Designing an antibody against a halobacterial output domain

How does an antibody grip a surface where water-loving carboxylates surround exposed nonpolar side chains? It has to cover the greasy parts without stranding charges away from water. That is the problem posed by this site on a halobacterial output domain-containing protein from unclassified Halobacteriales. Every structure and binding outcome here is a computed prediction, with no measurement behind it.

Target: MSSENGDVYIMQDEDDEEWVSPTPARDAVVDALTEATDVEADAVEALDAYLDPADLRALLDGERADPLTFTVEGHEVTIDGEGEIQVA

Starting antibody Fv: VH: EVQLVQSGAEVKKPGASVKVSCKASGYNFTLGIVSWVRQAPGQRLEWMGYIYPVKGITKYNEKFTGRVTITRDTSASTAYMELSSLRSEDTAVYYCARFIVVEAPEPTWVAGYWGQGTLVTVSS VL: DIQMTQSPSSLSASVGDRVTITCRASQDIDGYLNWYQQKPGKAPKLLLYYTDNLESGVPSRFSGSGSGTDYTLTISSLQPEDFATYFCQQNYSKIYTFGGGTKVEIK

Predicted complex (target, then binder):
């Protein structure tokens, strides 16, 4: 989901508060990686090191159907058009 | 272009229910938060609740707890608000609104796009 | 809930006037205060967010200021299309609340 100034956000539910919050896409990827692997948050770079931000905007805006897959610190990360992140 | 098109005006008797629809176009409906806000004649706006369509997660203003239900049909890109046990003071224009994210300075929700409104009149 | 109090409830002004509308929150809202314009029979339109940021397409004659509990919307030189009702709204809490509105009328 894009903001007024073009930044990309992913919606995350907060289990203990039952609220949906906008999260910067990098932070959502970092959260998924650190939960699934031993990658440290400070090892993850800005997303434009791993993908073209225009592709992510197109995916989340519904202009692109195919999920985006990229590699972070040796782990395969996939983001789909519903904003779900999978780490392999 | 983002558009939110609401169903037409309704006239209801006290005790009935009303269901207002809000059809979205021009953006990814599944990722957009849709809110419902009402405005009684000459009164302030009142936020009623929202839905996150991907997961069907809803939050309601406790003022309306037990009477309001917000739902969606993702295949139709449509949100719905149902208000039950209607009273005369529920006479109002009901709006759906798409929230957008702004940097302020943390990411936050603002109501960037609004439907045209649906007048619901509750009279005996 | 955070109560939002606007003043004045209405005002009369002429084209070219400087108009100032105030909004007070019942607690500190840390700048999370938005302004909407609503013309008769129309949905509200977002003008400013987070105190002083103009929404895209909003003329620069609109400005905002404030902190803590006290916030202000200013129209520097009123135009014919600015005769409307203006609402403040806080999004500091997850239960959003609106001010009672200020109707700006032609003198």
């Amino acid at each position: 989901m894009s903001s007024e100034n073009g930044d990309v956000y992913i919606m995350q539910d907060e289990d203990d508060e039952e609220w949906v919050s906008p999260t910067p896409a990098r932070d959502a990827v970092v959260d998924a990686l650190t939960e699934a692997t031993d990658v440290e948050a400070d090892a993850v770079e800005a997303l434009d090191a791993y993908l073209d931000p225009a592709d992510l905007r197109a995916l989340l805006d519904g202009e692109r159907a195919d999920p985006l897959t990229f590699t972070v610190e040796g782990h395969e990360v996939t983001i789909d058009g519903e904003g779900e992140i999978q780490v392999a | 272009e983002v558009q939110l098109v609401q169903s037409g005006a309704e006239v209801k008797k006290p005790g009935a229910s009303v269901k207002v629809s809000c059809k979205a176009s021009g953006y990814n409906f599944t990722l957009g938060i849709v809110s419902w806000v009402r405005q009684a004649p000459g009164q302030r706006l009142e936020w009623m609740g929202y839905i996150y369509p991907v997961k069907g997660i809803t939050k309601y203003n406790e003022k309306f707890t037990g009477r309001v239900t917000i739902t969606r049909d993702t295949s139709a890109s449509t949100a719905y608000m149902e208000l039950s046990s209607l009273r005369s003071e529920d006479t109002a224009v009901y709006y759906c609104a798409r929230f957008i994210v702004v940097e302020a300075p943390e990411p936050t929700w603002v109501a960037g796009y609004w439907g045209q409104g649906t007048l619901v009149t509750v009279s005996s | 809930d955070i109560q939002m109090t606007q003043s004045p409830s209405s005002l009369s002004a002429s084209v070219g006037d400087r108009v100032t509308i105030t909004c007070r929150a019942s607690q500190d809202i840390d700048g999370y205060l938005n302004w909407y314009q609503q013309k008769p029979g129309k949905a509200p339109k977002l003008l400013l967010y987070y105190t002083d940021n103009l929404e895209s397409g909003v003329p620069s004659r609109f400005s905002g200021s404030g902190s803590g509990t006290d916030y202000t919307l200013t129209i520097s030189s009123l135009q014919p299309e600015d005769f409307a009702t203006y609402f403040c709204q806080q999004n500091y809490s997850k239960i959003y609340t609106f001010g009672g509105g200020t109707k700006v009328e032609i003198k």

Numbering is sequential along each chain. H: and L: mark the heavy and light chains, and unprefixed residues belong to the target. Each variant is compared with the parent, the best design so far.

1. We begin in CDR-H3 with H:Trp109Met. The tryptophan rests against Met1, Met11 and Pro22 and hydrogen-bonds to the Val20 backbone. The predicted effect is positive, and this becomes the parent. Methionine keeps only Met11 and Pro22, while H:Ile33 gains Met11 and L:Lys94 forms a salt bridge with Glu14. A slimmer side chain may let its neighbors settle closer.

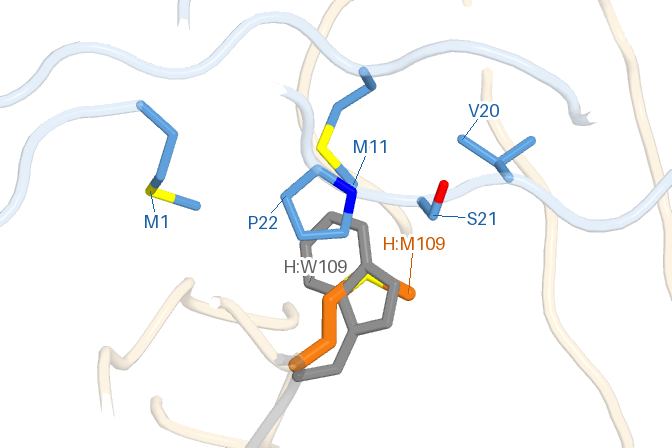
H:Trp109Met near Met1, Met11, Val20 and Pro22, with the old side chain gray, the new one orange and target residues blue. Here and below, any dashes link polar atoms that lie close in one sampled model; only those that persist from model to model count as bonds in the text.

2. Next comes H:Tyr52Trp + H:Val101Phe. The CDR-H2 tyrosine covers Met11 and Val20, and the CDR-H3 valine meets Met1, Tyr9 and Pro22. The calculation strongly disfavors the pair. No reliable binding arrangement emerges, so overcrowding by either larger side chain is only a guess.

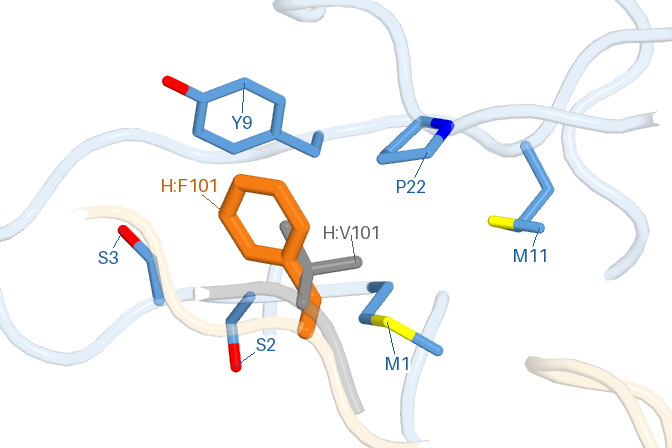
H:Val101Phe with Met1, Tyr9, Met11 and Pro22.

3. Now take H:Val101Phe + H:Glu103Gln + L:Ser56Tyr. Beside the valine's nonpolar patch, the glutamate lies against Tyr9, hydrogen-bonds to it and Asn5, and sits near the like-charged Asp7. The CDR-L2 serine grazes Glu4. This is predicted to diminish binding sharply, and again the complex cannot be placed with confidence. The recurring phenylalanine is a suspect, but it has not been tested alone.

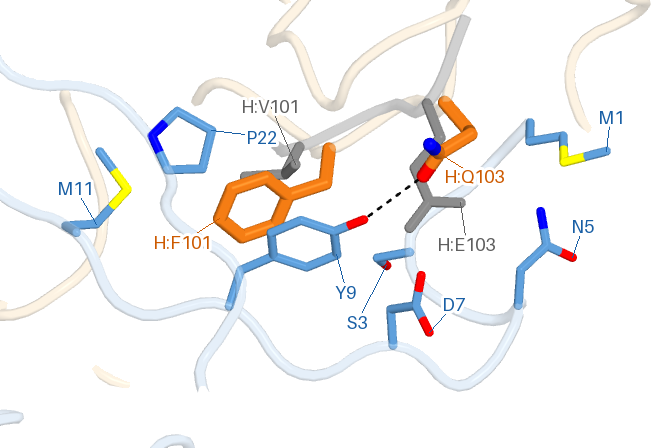
H:Val101Phe + H:Glu103Gln with Met1, Asn5, Asp7, Tyr9 and Pro22.

4. Consider H:Ile33Val + H:Tyr50Phe. The CDR-H1 isoleucine touches Met11 and Val20. The CDR-H2 tyrosine lies against Trp19 and Val20 and hydrogen-bonds to the Val20 backbone. The calculation favors this variant, so both edits carry forward. Valine only brushes its partners, and phenylalanine keeps the packing without the hydrogen bond. Trp19 exchanges H:Trp47 and L:Ile95 for L:Tyr96, while H:Ile57 gains Glu18 and L:Lys94 gains Glu17. Together, the trims may allow a better fit around Trp19.

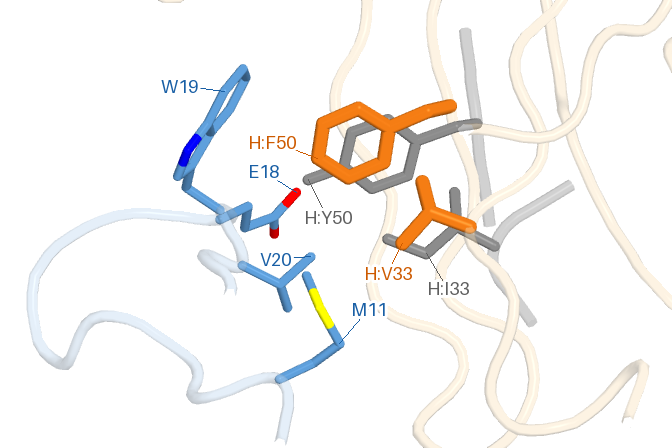
H:Ile33Val + H:Tyr50Phe with Met11, Glu18, Trp19 and Val20.

5. In H:Thr30Asn + H:Phe99Tyr + H:Met109Leu, the threonine has no lasting target contact, the phenylalanine skims Met1, and the methionine meets Met11 and Pro22. The predicted effect is neutral, and the parent stays. Leucine keeps both contacts, and the other new residues hold none. One nonpolar chain seems to stand in for another, though offsetting effects are possible.

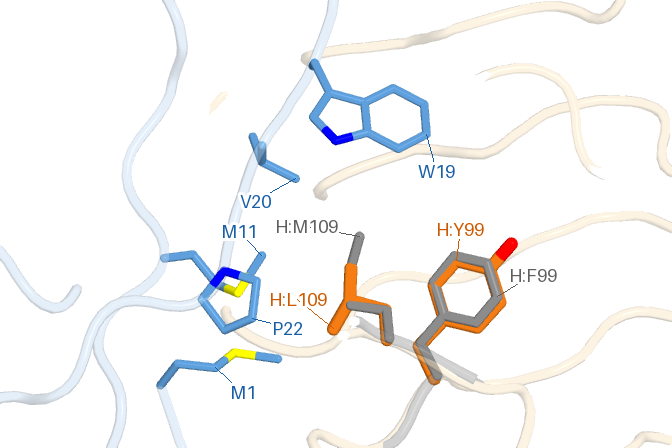
H:Phe99Tyr + H:Met109Leu with Met1, Met11 and Pro22.

6. We turn to CDR-L3 for L:Lys94Leu. This lysine forms salt bridges with Glu14 and Glu17 and lies along Trp19. The edit is predicted to diminish binding and is dropped. Leucine retains only Trp19. Three heavy-chain residues gain contact with that ring, but H:Phe50 and H:Ile57 lose Val20. The extra packing apparently cannot replace a positive charge in this acidic loop.

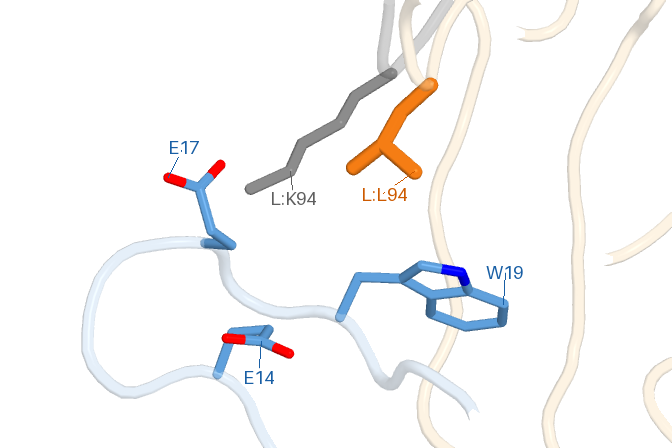
L:Lys94Leu with Glu14, Glu17 and Trp19.

7. What about H:Phe50Tyr + H:Met109Leu? The phenylalanine covers Trp19 and Val20, and the methionine covers Met11 and Pro22. The predicted effect is negative. Both replacements keep those contacts and the Val20 hydrogen bond returns, but L:Tyr96 loses Trp19 and L:Lys94 loses packing against Glu17. Since leucine appeared in the neutral variant 5, the hydroxyl is the likelier cause.

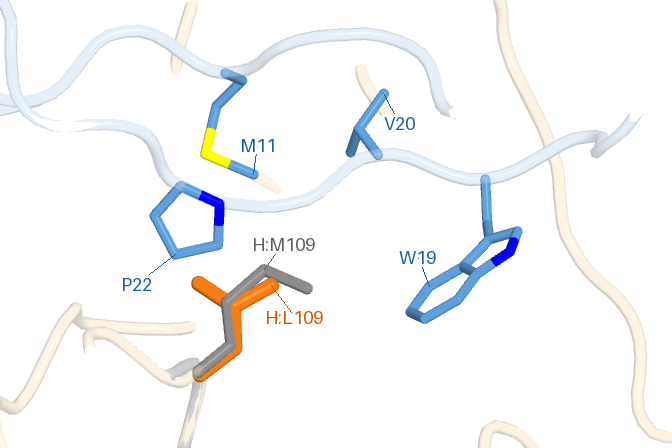
H:Met109Leu with Met11, Trp19, Val20 and Pro22.

8. L:Lys94Val revisits the lysine that reaches Glu14, Glu17 and Trp19. It is disfavored by the calculation. Valine holds only Trp19, while H:Phe50 loses Val20 and L:Tyr96 loses Trp19. Two nonpolar replacements now agree, suggesting that lysine's charge and reach both serve this spot.

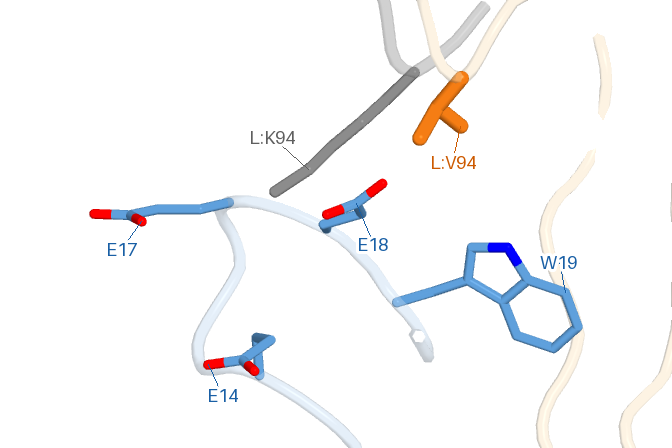
L:Lys94Val with Glu14, Glu17 and Trp19.

9. Here we combine H:Leu31Ile + H:Phe50Leu + H:Pro107Ala. The CDR-H1 leucine touches Leu60 and Glu82, the phenylalanine Trp19 and Val20, and the CDR-H3 proline Tyr9, Pro22 and Pro24. The combination is predicted to diminish binding. Isoleucine keeps its partners, but H:Leu50 misses Val20 and H:Ala107 misses Pro24. Thinner nonpolar coverage is a plausible cause, despite small contact gains elsewhere.

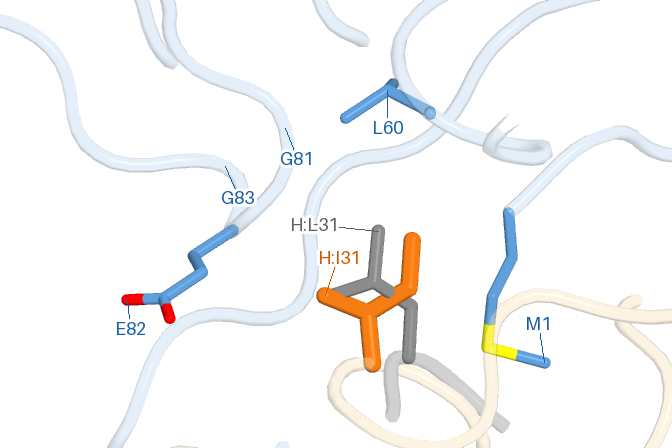
H:Leu31Ile with Leu60, Gly81 and Glu82.

10. H:Phe99Ser + H:Glu106Asp + H:Ala111Leu lies entirely within CDR-H3. The phenylalanine just grazes Met1, and the other two have no steady partner on the target. The variant is predicted to boost binding and becomes the parent. None of the new residues holds a target contact, so contacts do not explain the gain. A change in loop shape or support is conceivable.

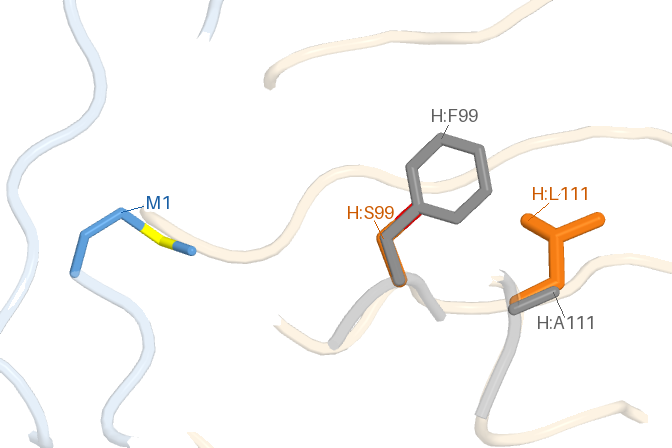
H:Phe99Ser + H:Ala111Leu with Met1.

11. With H:Tyr52Lys + H:Glu103Asn, we replace the ring over Met11 and Val20 and the carboxylate near Asp7. The predicted effect is strongly negative, and no trustworthy complex is obtained. Lysine may suit that nonpolar patch poorly, even on an acidic target, but its effect cannot be separated from the asparagine's.

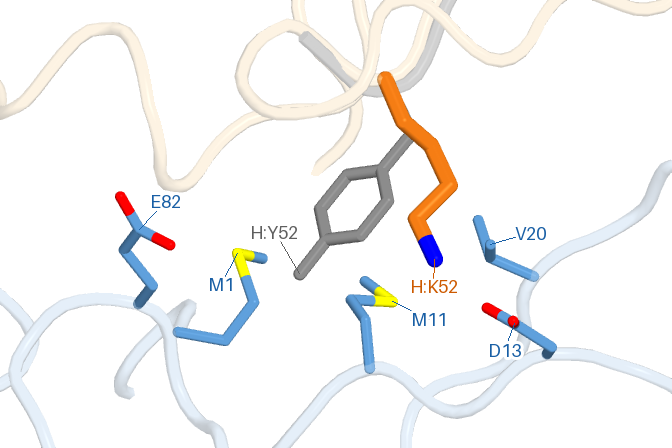
H:Tyr52Lys, with the variant laid onto the earlier design's pose, near Met11, Asp13, Val20 and Glu82.

12. H:Val33Ile + H:Phe50Tyr reverses the edits of variant 4. The valine lightly touches Met11 and Val20, and the phenylalanine rests on Trp19 and Val20. The calculation disfavors the reversal. Isoleucine meets Val20, and tyrosine trades Val20 packing for the backbone hydrogen bond. H:Lys59 gains a hydrogen bond to the Glu17 backbone, while Trp19 swaps L:Tyr96 for H:Trp47. The fit around Trp19 seems to matter more than added hydrogen bonds.

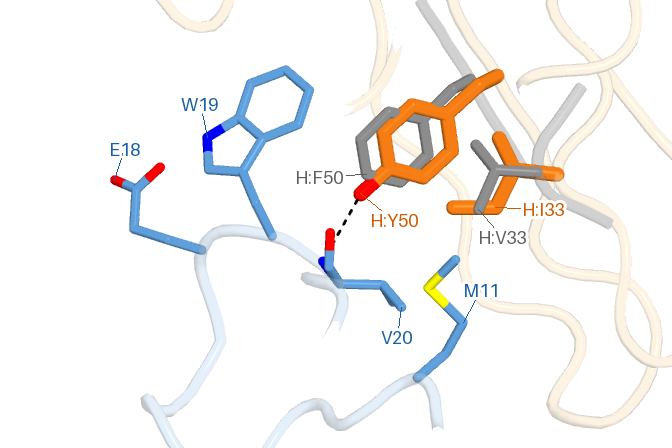
H:Val33Ile + H:Phe50Tyr with Met11, Trp19 and Val20.

13. Next is H:Leu31Phe + H:Phe50Ser, at the leucine against Leu60 and Glu82 and the ring against Trp19 and Val20. It is predicted to diminish binding greatly. H:Phe31 meets Asp61 and Gly62 instead, and serine touches only Trp19. H:Ile57 also loses Val20, and L:Tyr96 loses Trp19. Probably two nonpolar patches are disturbed at once.

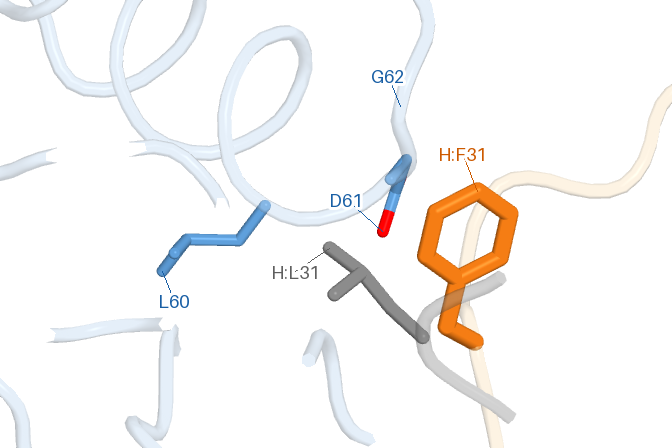
H:Leu31Phe, with the old binder laid onto the new pose, near Leu60, Asp61 and Gly62.

14. In H:Phe50Glu + H:Pro107Ile, the outgoing ring covers Trp19 and Val20, and the proline covers Tyr9, Pro22 and Pro24. The predicted effect is negative. Isoleucine keeps the proline's partners, but glutamate reaches only Trp19. H:Lys55 loses its salt bridge to Glu84, H:Ile57 loses Val20, and L:Lys94 loses Trp19. A carboxylate likely fits badly on a nonpolar patch ringed by acids, though losing proline's rigidity could also contribute.

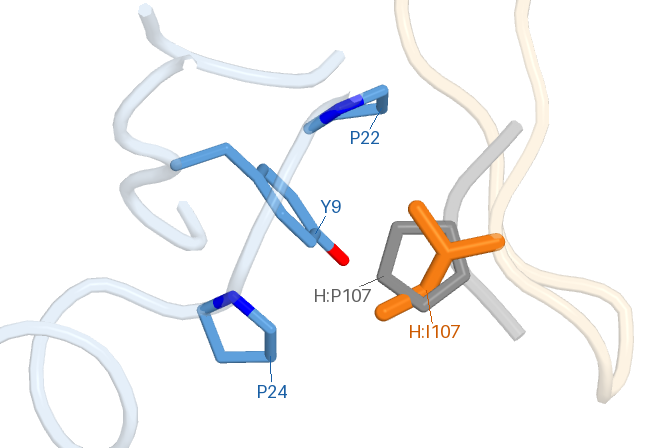
H:Pro107Ile with Tyr9, Pro22 and Pro24.

15. Now consider H:Val33His + H:Tyr52Gly + H:Thr58Ile. The valine brushes Met11 and Val20, the tyrosine sits firmly on both, and the threonine skims Glu18. This is heavily disfavored by the calculation. Histidine takes up Met11 and Val20, glycine scarcely reaches Val20, and isoleucine holds no contact. The antibody shifts, with H:Asn28 and H:Leu31 leaving Leu60. Removing the tyrosine may take away a support that positions the whole interface.

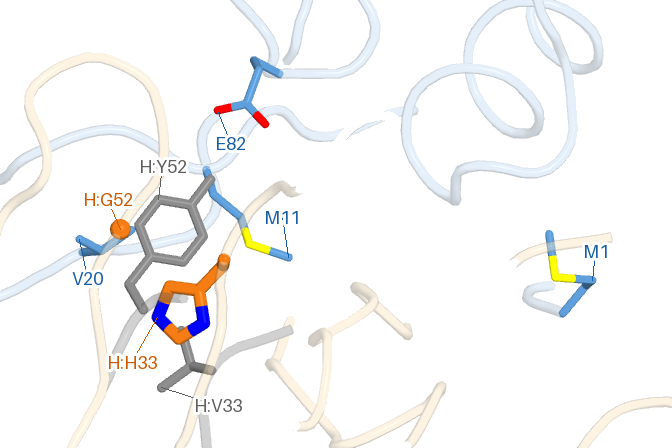
H:Val33His + H:Tyr52Gly with Met11, Val20 and Glu82.

16. H:Val101Leu adds one carbon to the side chain against Met1, Tyr9 and Pro22. The predicted effect is negative. Leucine keeps those partners and H:Glu103 gains a hydrogen bond to Ser3, but H:Pro107 loses Pro24 and H:Met109 loses Pro22. Extra bulk probably pushes the loop off the prolines, which would also fit both phenylalanine variants.

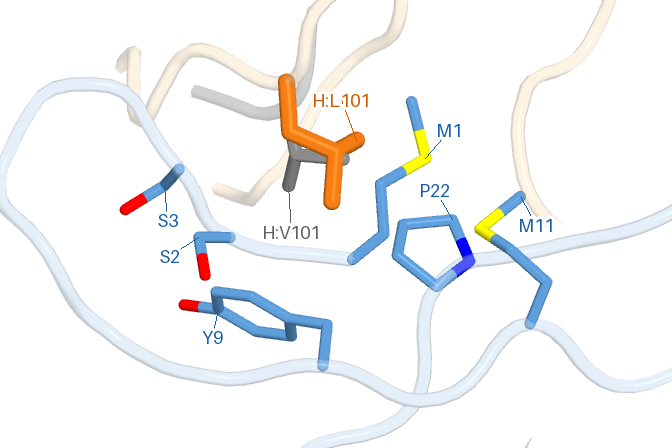
H:Val101Leu with Met1, Ser3, Tyr9 and Pro22.

The best design overall is variant 10, which carries H:Ile33Val + H:Tyr50Phe + H:Phe99Ser + H:Glu106Asp + H:Trp109Met + H:Ala111Leu. It is predicted to bind far better than the start, with a confidently modelled interface.

Final antibody Fv: VH: EVQLVQSGAEVKKPGASVKVSCKASGYNFTLGVVSWVRQAPGQRLEWMGFIYPVKGITKYNEKFTGRVTITRDTSASTAYMELSSLRSEDTAVYYCARSIVVEAPDPTMVLGYWGQGTLVTVSS VL: DIQMTQSPSSLSASVGDRVTITCRASQDIDGYLNWYQQKPGKAPKLLLYYTDNLESGVPSRFSGSGSGTDYTLTISSLQPEDFATYFCQQNYSKIYTFGGGTKVEIK

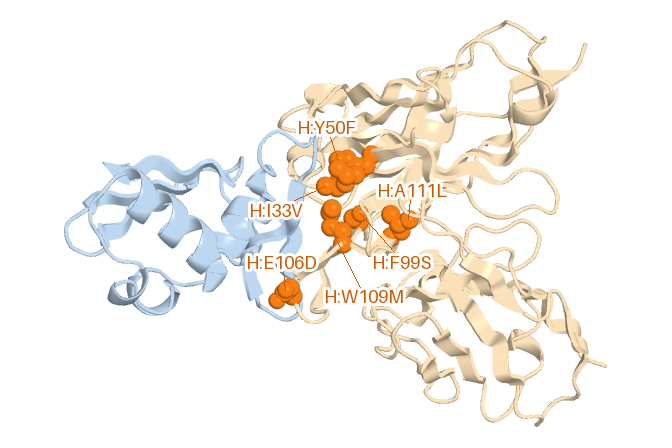
The final complex, with the target pale blue, the binder pale orange and side chains that differ from the start as orange spheres.

So what does this target want? The predictions favor closely sized nonpolar side chains over Met11, Trp19, Val20 and Pro22. That means a compact H:Val101, a flexible H:Met109, and H:Phe50 paired with a small H:Val33. They also support keeping aromatic H:Tyr52, H:Pro107 against Tyr9 and the prolines, and H:Leu31 against Leu60, although these were only changed alongside other edits.

At the acidic rim, they favor a long, positive L:Lys94 reaching Glu17 across Trp19. H:Lys55 similarly pairs with Asp13 and Glu84, and H:Asn28 hydrogen-bonds to the Leu60 backbone, but neither was varied. Whether removing the charge of H:Glu103 near Asp7 would help remains unresolved.

The predictions argue against extra bulk at H:101, nonpolar replacements at L:94, and, less directly, small or polar residues at H:50 and H:52. Above all, they caution against gaining a hydrogen bond at the cost of the surrounding packing.